Nanobody variants against a fibronectin type-III domain of human usherin

Target, the usherin fibronectin type-III domain: VPQNVGPLSVIPLSESYVVISWQPPSKPNGPNLRYELLRRKIQQPLASNPPEDLNRWHNIYSGTQWLYEDKGLSRFTTYEYMLFVHNSVGFTPSREVTVTTLAG

Starting nanobody, numbered sequentially along the chain: QLQLQESGPGLVKPSETLSLTCTVSGGSVSSPDYFWGWIRQPPGKGLEWIGHIYSDGVTFYNPSLENRVTISVDTSKNQFSLKLSSVTAADTAVYYCARFNILSLSLDGLDFDYRGQGTLVTVSS

This is the structural model for those sequences.
Amino acid sequence: VPQNVGPLSVIPLSESYVVISWQPPSKPNGPNLRYELLRRKIQQPLASNPPEDLNRWHNIYSGTQWLYEDKGLSRFTTYEYMLFVHNSVGFTPSREVTVTTLAG
Amino acid sequence: QLQLQESGPGLVKPSETLSLTCTVSGGSVSSPDYFWGWIRQPPGKGLEWIGHIYSDGVTFYNPSLENRVTISVDTSKNQFSLKLSSVTAADTAVYYCARFNILSLSLDGLDFDYRGQGTLVTVSS
Repeated sequence: VPQNVGPLSVIPLSESYVVISWQPPSKPNGPNLRYELLRRKIQQPLASNPPEDLNRWHNIYSGTQWLYEDKGLSRFTTYEYMLFVHNSVGFTPSREVTVTTLAG
Repeated sequence: QLQLQESGPGLVKPSETLSLTCTVSGGSVSSPDYFWGWIRQPPGKGLEWIGHIYSDGVTFYNPSLENRVTISVDTSKNQFSLKLSSVTAADTAVYYCARFNILSLSLDGLDFDYRGQGTLVTVSS
């Protein structure tokens, strides 16, 4: 499996838009690296009712690029992101990173 | 009690499609905190991850197999399945279905919390 999976860089650009980026692992331990990016909503203070998708993980990106533009998010909402880094043997998760979108 | 059970033909001819089904009992394939996967162990070799599927139907496949793999979920039967096309003798292995808990994954590799007993599939003419 890949080793030395580094941290996600997560930058909230607006109330509905976050940019996530990372680097390839320093020890890929095989060819053909692929990435999965997972997201969950962990807090939405402005919602009048608890969101149905609270704390639910979704795979939002699969690919070979190490940048993802996450759009259409709720304002002033805290999301958590995690990355799976794959090679042909298996995968290694990153540490989770949280971010709160702008209030608008 | 969660149980996973593989089913499907144990013998497949070269160039044909290997087809397996995993039946889940004591839990739901629709549960969003988990993803469901297929792994295999060729004779005398280590485990190889084939691919997995999330509760919303999104799939992710081992790049070395991705052109030949299809994983799907049937929520009405509480099952998920594997199809591996164009098989050769190299695809002979014990095949396992498994559940992975997203929040408890090890940083060092494949760490499923439940796995089936496995089913041997032999590719032979």

Every structure here, and every gain, loss or unchanged result, was estimated by computation rather than measured.

The first mutant carried D56H in the binder's CDR2, and its predicted effect was negative relative to the starting design, which remained the parent sequence. D56 had only grazed target H58. The histidine version could not be placed reliably on the target, and so slight a contact did not explain why.

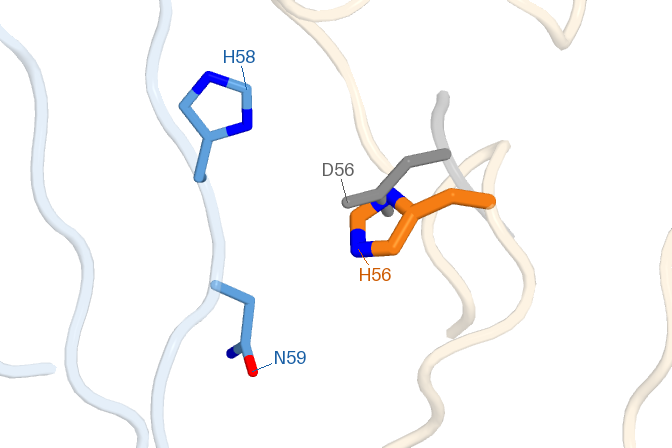
D56H near target H58 and N59, with the old side chain in gray, the new one in orange and target residues in blue. These views use one predicted model apiece and draw its polar contacts as dashes; the discussion ignores those that don't recur across predictions.

F60H, also in CDR2, had a negative predicted effect. F60 had rested against target E36, S62 and H86, whereas the mutant gave no dependable binding geometry. Histidine is smaller and more polar than phenylalanine, so it may have covered this patch of strands less well.

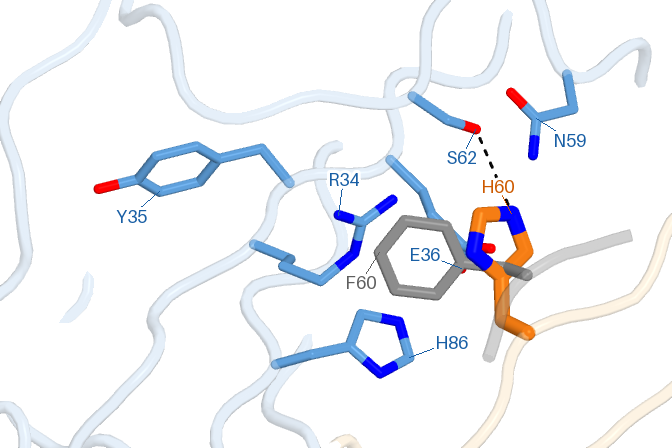
F60H among target R34, E36, S62 and H86.

With F60Y, the predicted effect was again negative. No convincing complex emerged to compare with the phenylalanine's packing on target E36, S62 and H86. Tyrosine adds only a hydroxyl, which suggested that the site lacked either room or a suitable partner for that group.

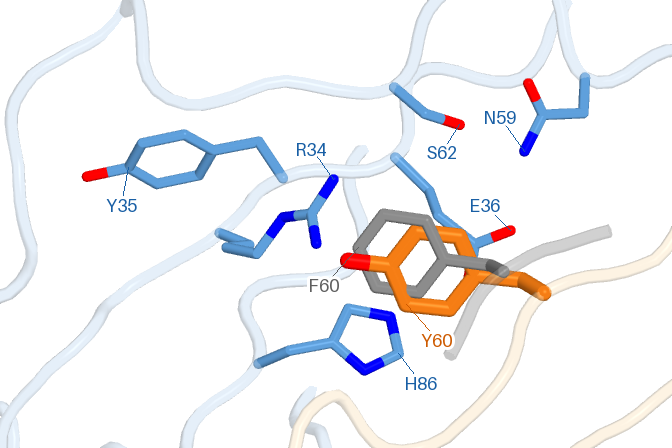
F60Y among target R34, E36, S62 and H86.

P32W in CDR1 had a positive predicted effect, and this mutant became the parent sequence. Proline had packed against target loop residue R56. Tryptophan kept that contact and also reached target H58. Its broad indole ring suits the flat faces of arginine and histidine, and spanning both was a plausible source of the gain.

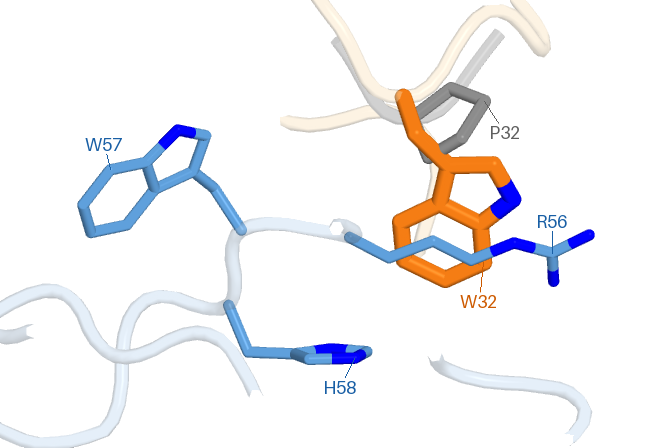
P32W beside target R56, W57 and H58.

For I102V in CDR3, the prediction was negative. Isoleucine had leaned on target W57, while the valine mutant had no trustworthy placement. Valine is one carbon smaller and may have fallen short of that aromatic surface.

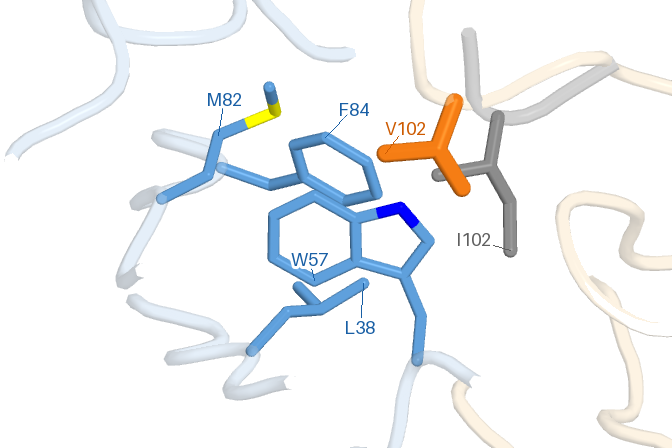
I102V with target L38, W57, M82 and F84.

The CDR2 edit V58W produced a strongly negative predicted effect. Valine had sat against target N59, and with tryptophan the arrangement of the complex became uncertain. The much larger ring probably did not fit the space available.

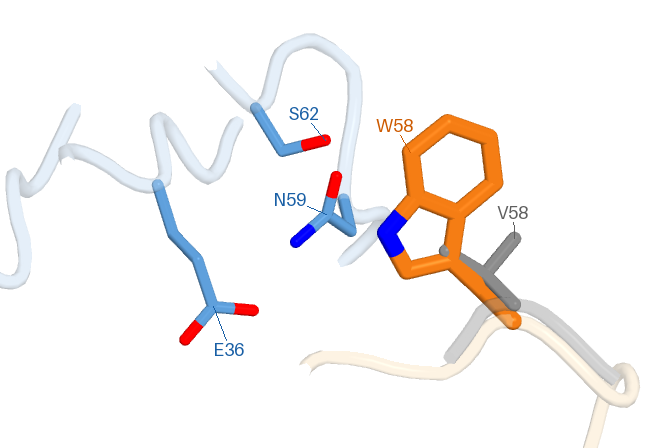
V58W with target E36, N59 and S62.

The next mutant combined D108E and L110Y in CDR3. The predicted effect was positive, and both edits entered the parent sequence. Binder position 108 stayed peripheral: aspartate had brushed target V1, and glutamate brushed V1 and T92. L110 had hardly reached target V89, but Y110 packed against target G90 and F91 and formed a backbone-to-backbone hydrogen bond with F91. A ring can lie close over glycine, and doing so may have helped align the two backbones. The contacts pointed toward the tyrosine, although neither edit was tested alone.

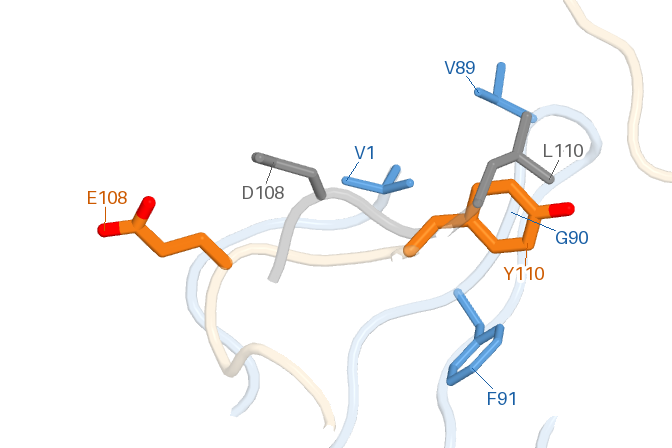
L110Y and D108E with target V1, V89, G90 and F91.

L107F in CDR3 was predicted to be neutral, so leucine stayed. It had packed against target P93 and R95, and phenylalanine added target S94 to those. The extra contact with a small polar loop residue brought no evident benefit.

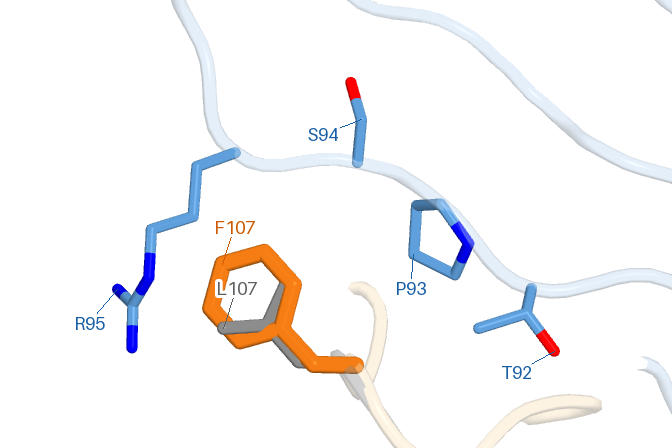
L107F along target T92, P93, S94 and R95.

L107P likewise had an essentially neutral predicted effect and was not kept. Proline gave up the packing on target P93 and R95 and merely skimmed T92 and P93. Since neither more nor less contact mattered much, binder position 107 appeared to contribute little.

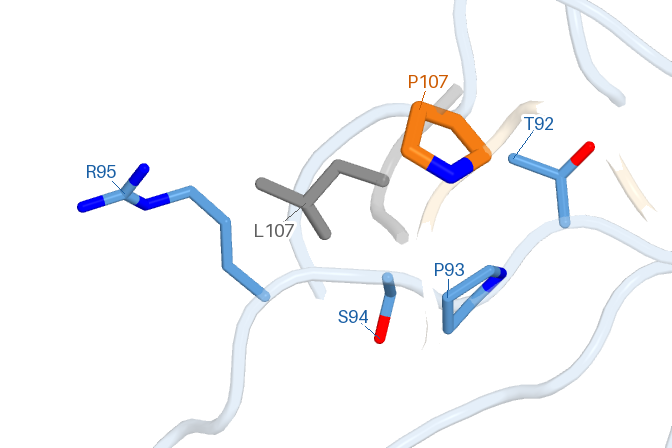
L107P along target T92, P93, S94 and R95.

Back in CDR2, F60N came out negative in the prediction. In the parent sequence, F60 covered target R34, E36, S62 and H86. Asparagine hydrogen-bonded to E36 and S62 but packed only against E36. Elsewhere, binder W49 gained a backbone hydrogen bond with target V89, and binder H52 and Y110 picked up target F91 and V1, respectively. These additions apparently did not repay the lost ring, perhaps because polar groups must shed water before bonding to each other. Together with the histidine and tyrosine mutants, this suggested a preference for a plain nonpolar ring.

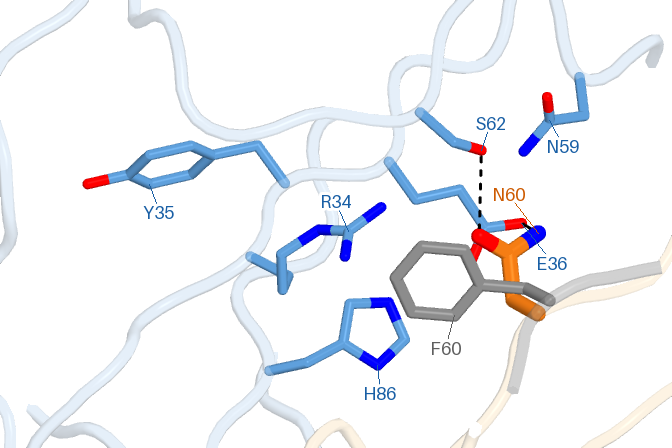
F60N among target R34, E36, S62 and H86.

The predicted effect of W32Y in CDR1 was negative. Tyrosine held on to target R56 but lost H58, although binder L103 gained packing on target W57 and binder Y110 on target V1. Being aromatic did not seem sufficient here: like proline, tyrosine failed to span the two residues that tryptophan covered.

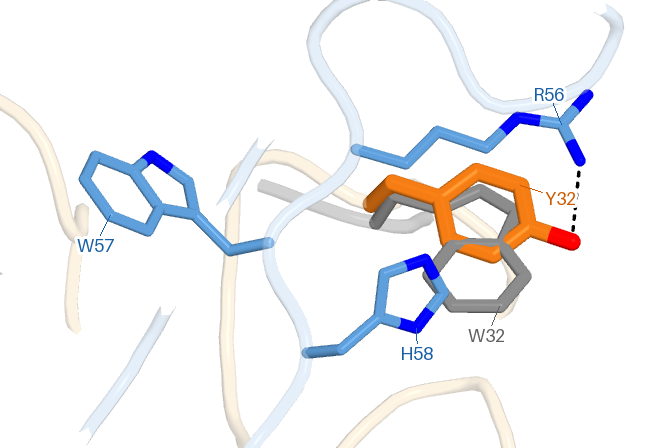
W32Y beside target R56, W57 and H58.

Pairing L105Y with Y110N in CDR3 gave a negative predicted effect. L105 had nestled against target F84, F91 and P93, whereas tyrosine met M82, P93 and E96, leaving both phenylalanines. N110 still touched target F91 and hydrogen-bonded to its backbone, but the backbone-to-backbone bond and the packing on target G90 were gone. Binder F100 gained contact with target F84. Poorer coverage of the hydrophobic strand surface was a reasonable explanation, but either edit could have been responsible.

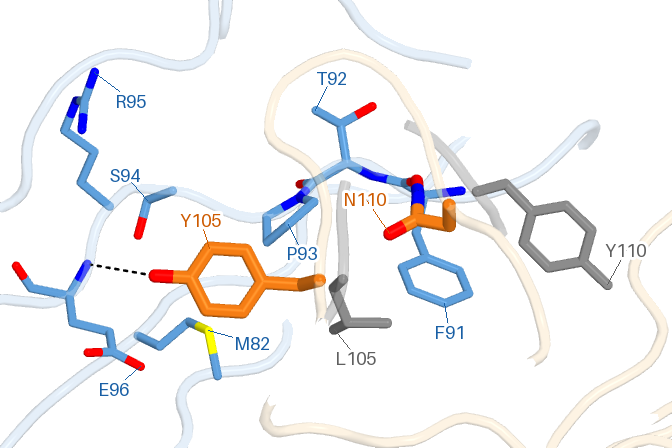
L105Y and Y110N with target M82, F91, P93 and E96.

A mutant with W32E in CDR1 and L103F in CDR3 had a strongly negative predicted effect. W32 had covered target R56 and H58, while L103 had only lightly touched target R40 and W57. No reliable complex was obtained, so there was no evidence that glutamate paired with R56. Losing the indole probably hurt, given W32Y, but the share due to L103F remained unknown.

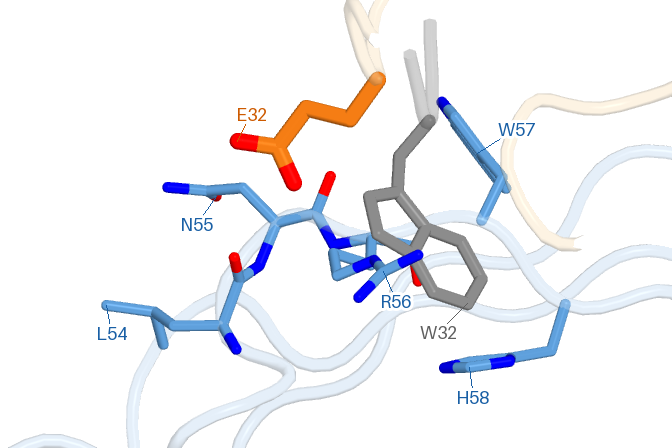
W32E near target R56, W57 and H58.

For I102Y in CDR3, the predicted effect was strongly positive, making this mutant the parent sequence. Isoleucine had packed on target W57 alone, and tyrosine reached both W57 and L38. Binder H52 also gained packing on target F84 and F91, and framework residue W49 formed a backbone hydrogen bond with target V89. The larger ring may have filled a hydrophobic gap and seated the binder more closely, a reading consistent with the loss on shrinking this side chain to valine.

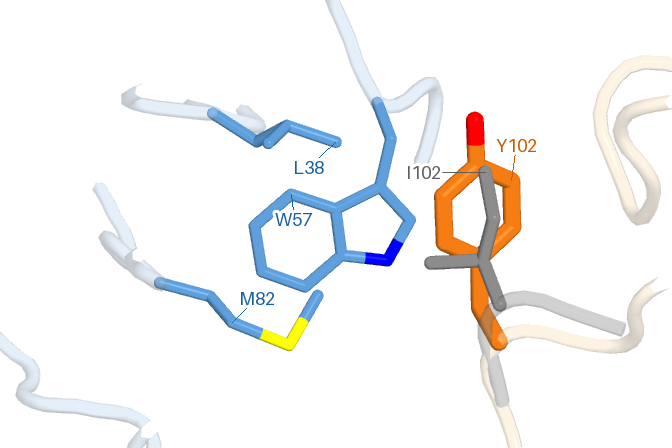
I102Y with target L38, W57 and M82.

G109D, further along CDR3, was strongly negative in the prediction. Glycine had lain just within reach of target V1, F91, T92 and P93, but aspartate made no consistent contact. Binder H52 lost target F84, Y110 lost target V1, and L107 traded target R95 for T92. Glycine allows tight approaches and unusual backbone angles, so a charged side chain may have forced the loop to shift.

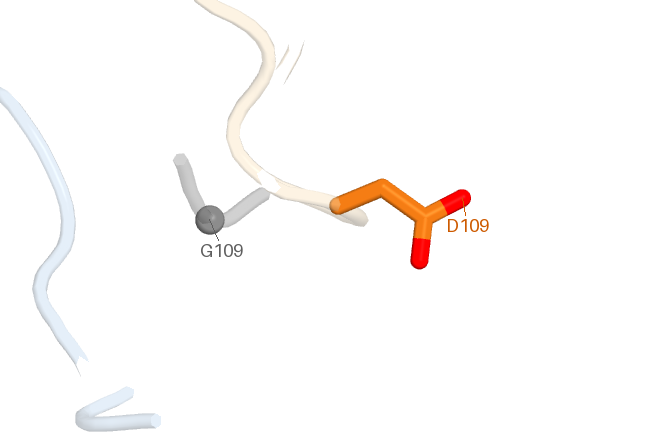
G109D, with the previous binder superimposed on the new pose and no target residue near enough to be drawn.

Combining V58Q in CDR2 with Y102L in CDR3 led to a large negative predicted effect. Glutamine retained valine's packing on target N59 and added a hydrogen bond to its backbone. Leucine kept target W57 but exchanged L38 for F84. Binder W49 lost its packing on target F91, and H52 lost both target F84 and F91, while binder F100 gained F91. This looked partly like a reversal of the I102Y gain, though a cost from glutamine could not be excluded.

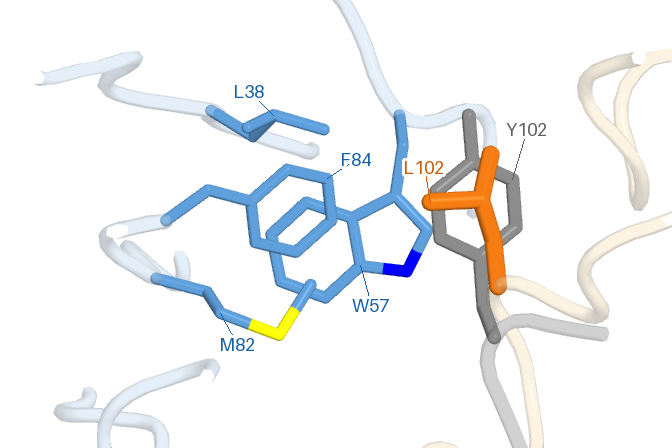
Y102L with target L38, W57, M82 and F84.

Y54P in CDR2 had a strongly negative predicted effect. Tyrosine had hydrogen-bonded to target E36 and packed against E36, L38 and N59, and the proline mutant could not be positioned with confidence. Proline offers neither the aromatic ring nor the hydroxyl, and its constrained backbone may also have distorted CDR2.

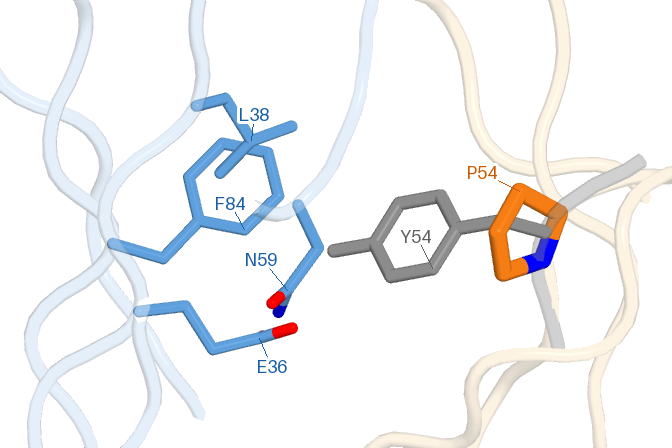
Y54P, superimposed on the earlier design's pose, with target E36, L38, N59 and F84.

The best design overall carried P32W, I102Y, D108E and L110Y. It ranked far above the starting nanobody, and its interface was predicted with confidence.

Final sequence: QLQLQESGPGLVKPSETLSLTCTVSGGSVSSWDYFWGWIRQPPGKGLEWIGHIYSDGVTFYNPSLENRVTISVDTSKNQFSLKLSSVTAADTAVYYCARFNYLSLSLEGYDFDYRGQGTLVTVSS

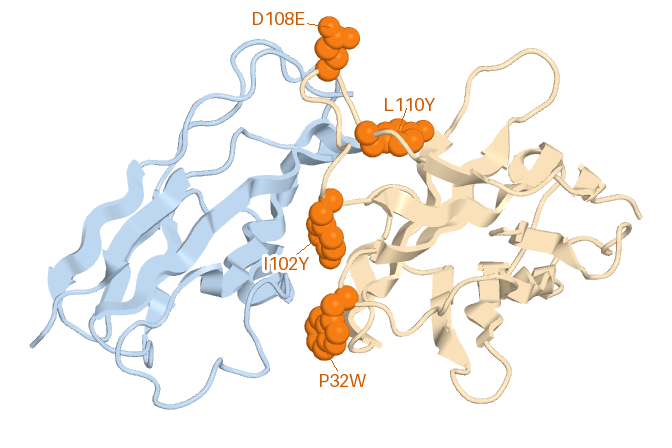
The whole final complex, with the target in pale blue, the binder in pale orange and side chains that differ from the start as orange spheres.

Overall, the predictions favored a binder that covered this target's strands and adjoining loops with well-fitted aromatic side chains. They preferred tryptophan at binder position 32 across target R56 and H58, phenylalanine at 60 over target R34, E36, S62 and H86, and tyrosine at 102 against target L38 and W57. Tyrosine at 110 along target G90 and F91, and leucine at 105 on target M82, F84 and P93, were also favored, though only through paired edits. Binder position 107 was tolerant.

The favored design also kept hydrogen bonds from binder H52 and Y54 to target E36, and packing by binder F35 on target F84 and F91. The framework took part too, with W49 on target H86, G90 and F91, N62 bonded to the backbone of target S88, and E66 in a salt bridge with target R34. Of these binder positions, only 54 was varied.

The predictions argued against polar replacements at binder position 60, smaller side chains at 32 or 102, a bulky ring at 58, histidine at 56, proline at 54 and aspartate in place of G109. Mutants that gained side-chain hydrogen bonds while giving up aromatic packing fared worse, so the modelled preference was to preserve that packing first.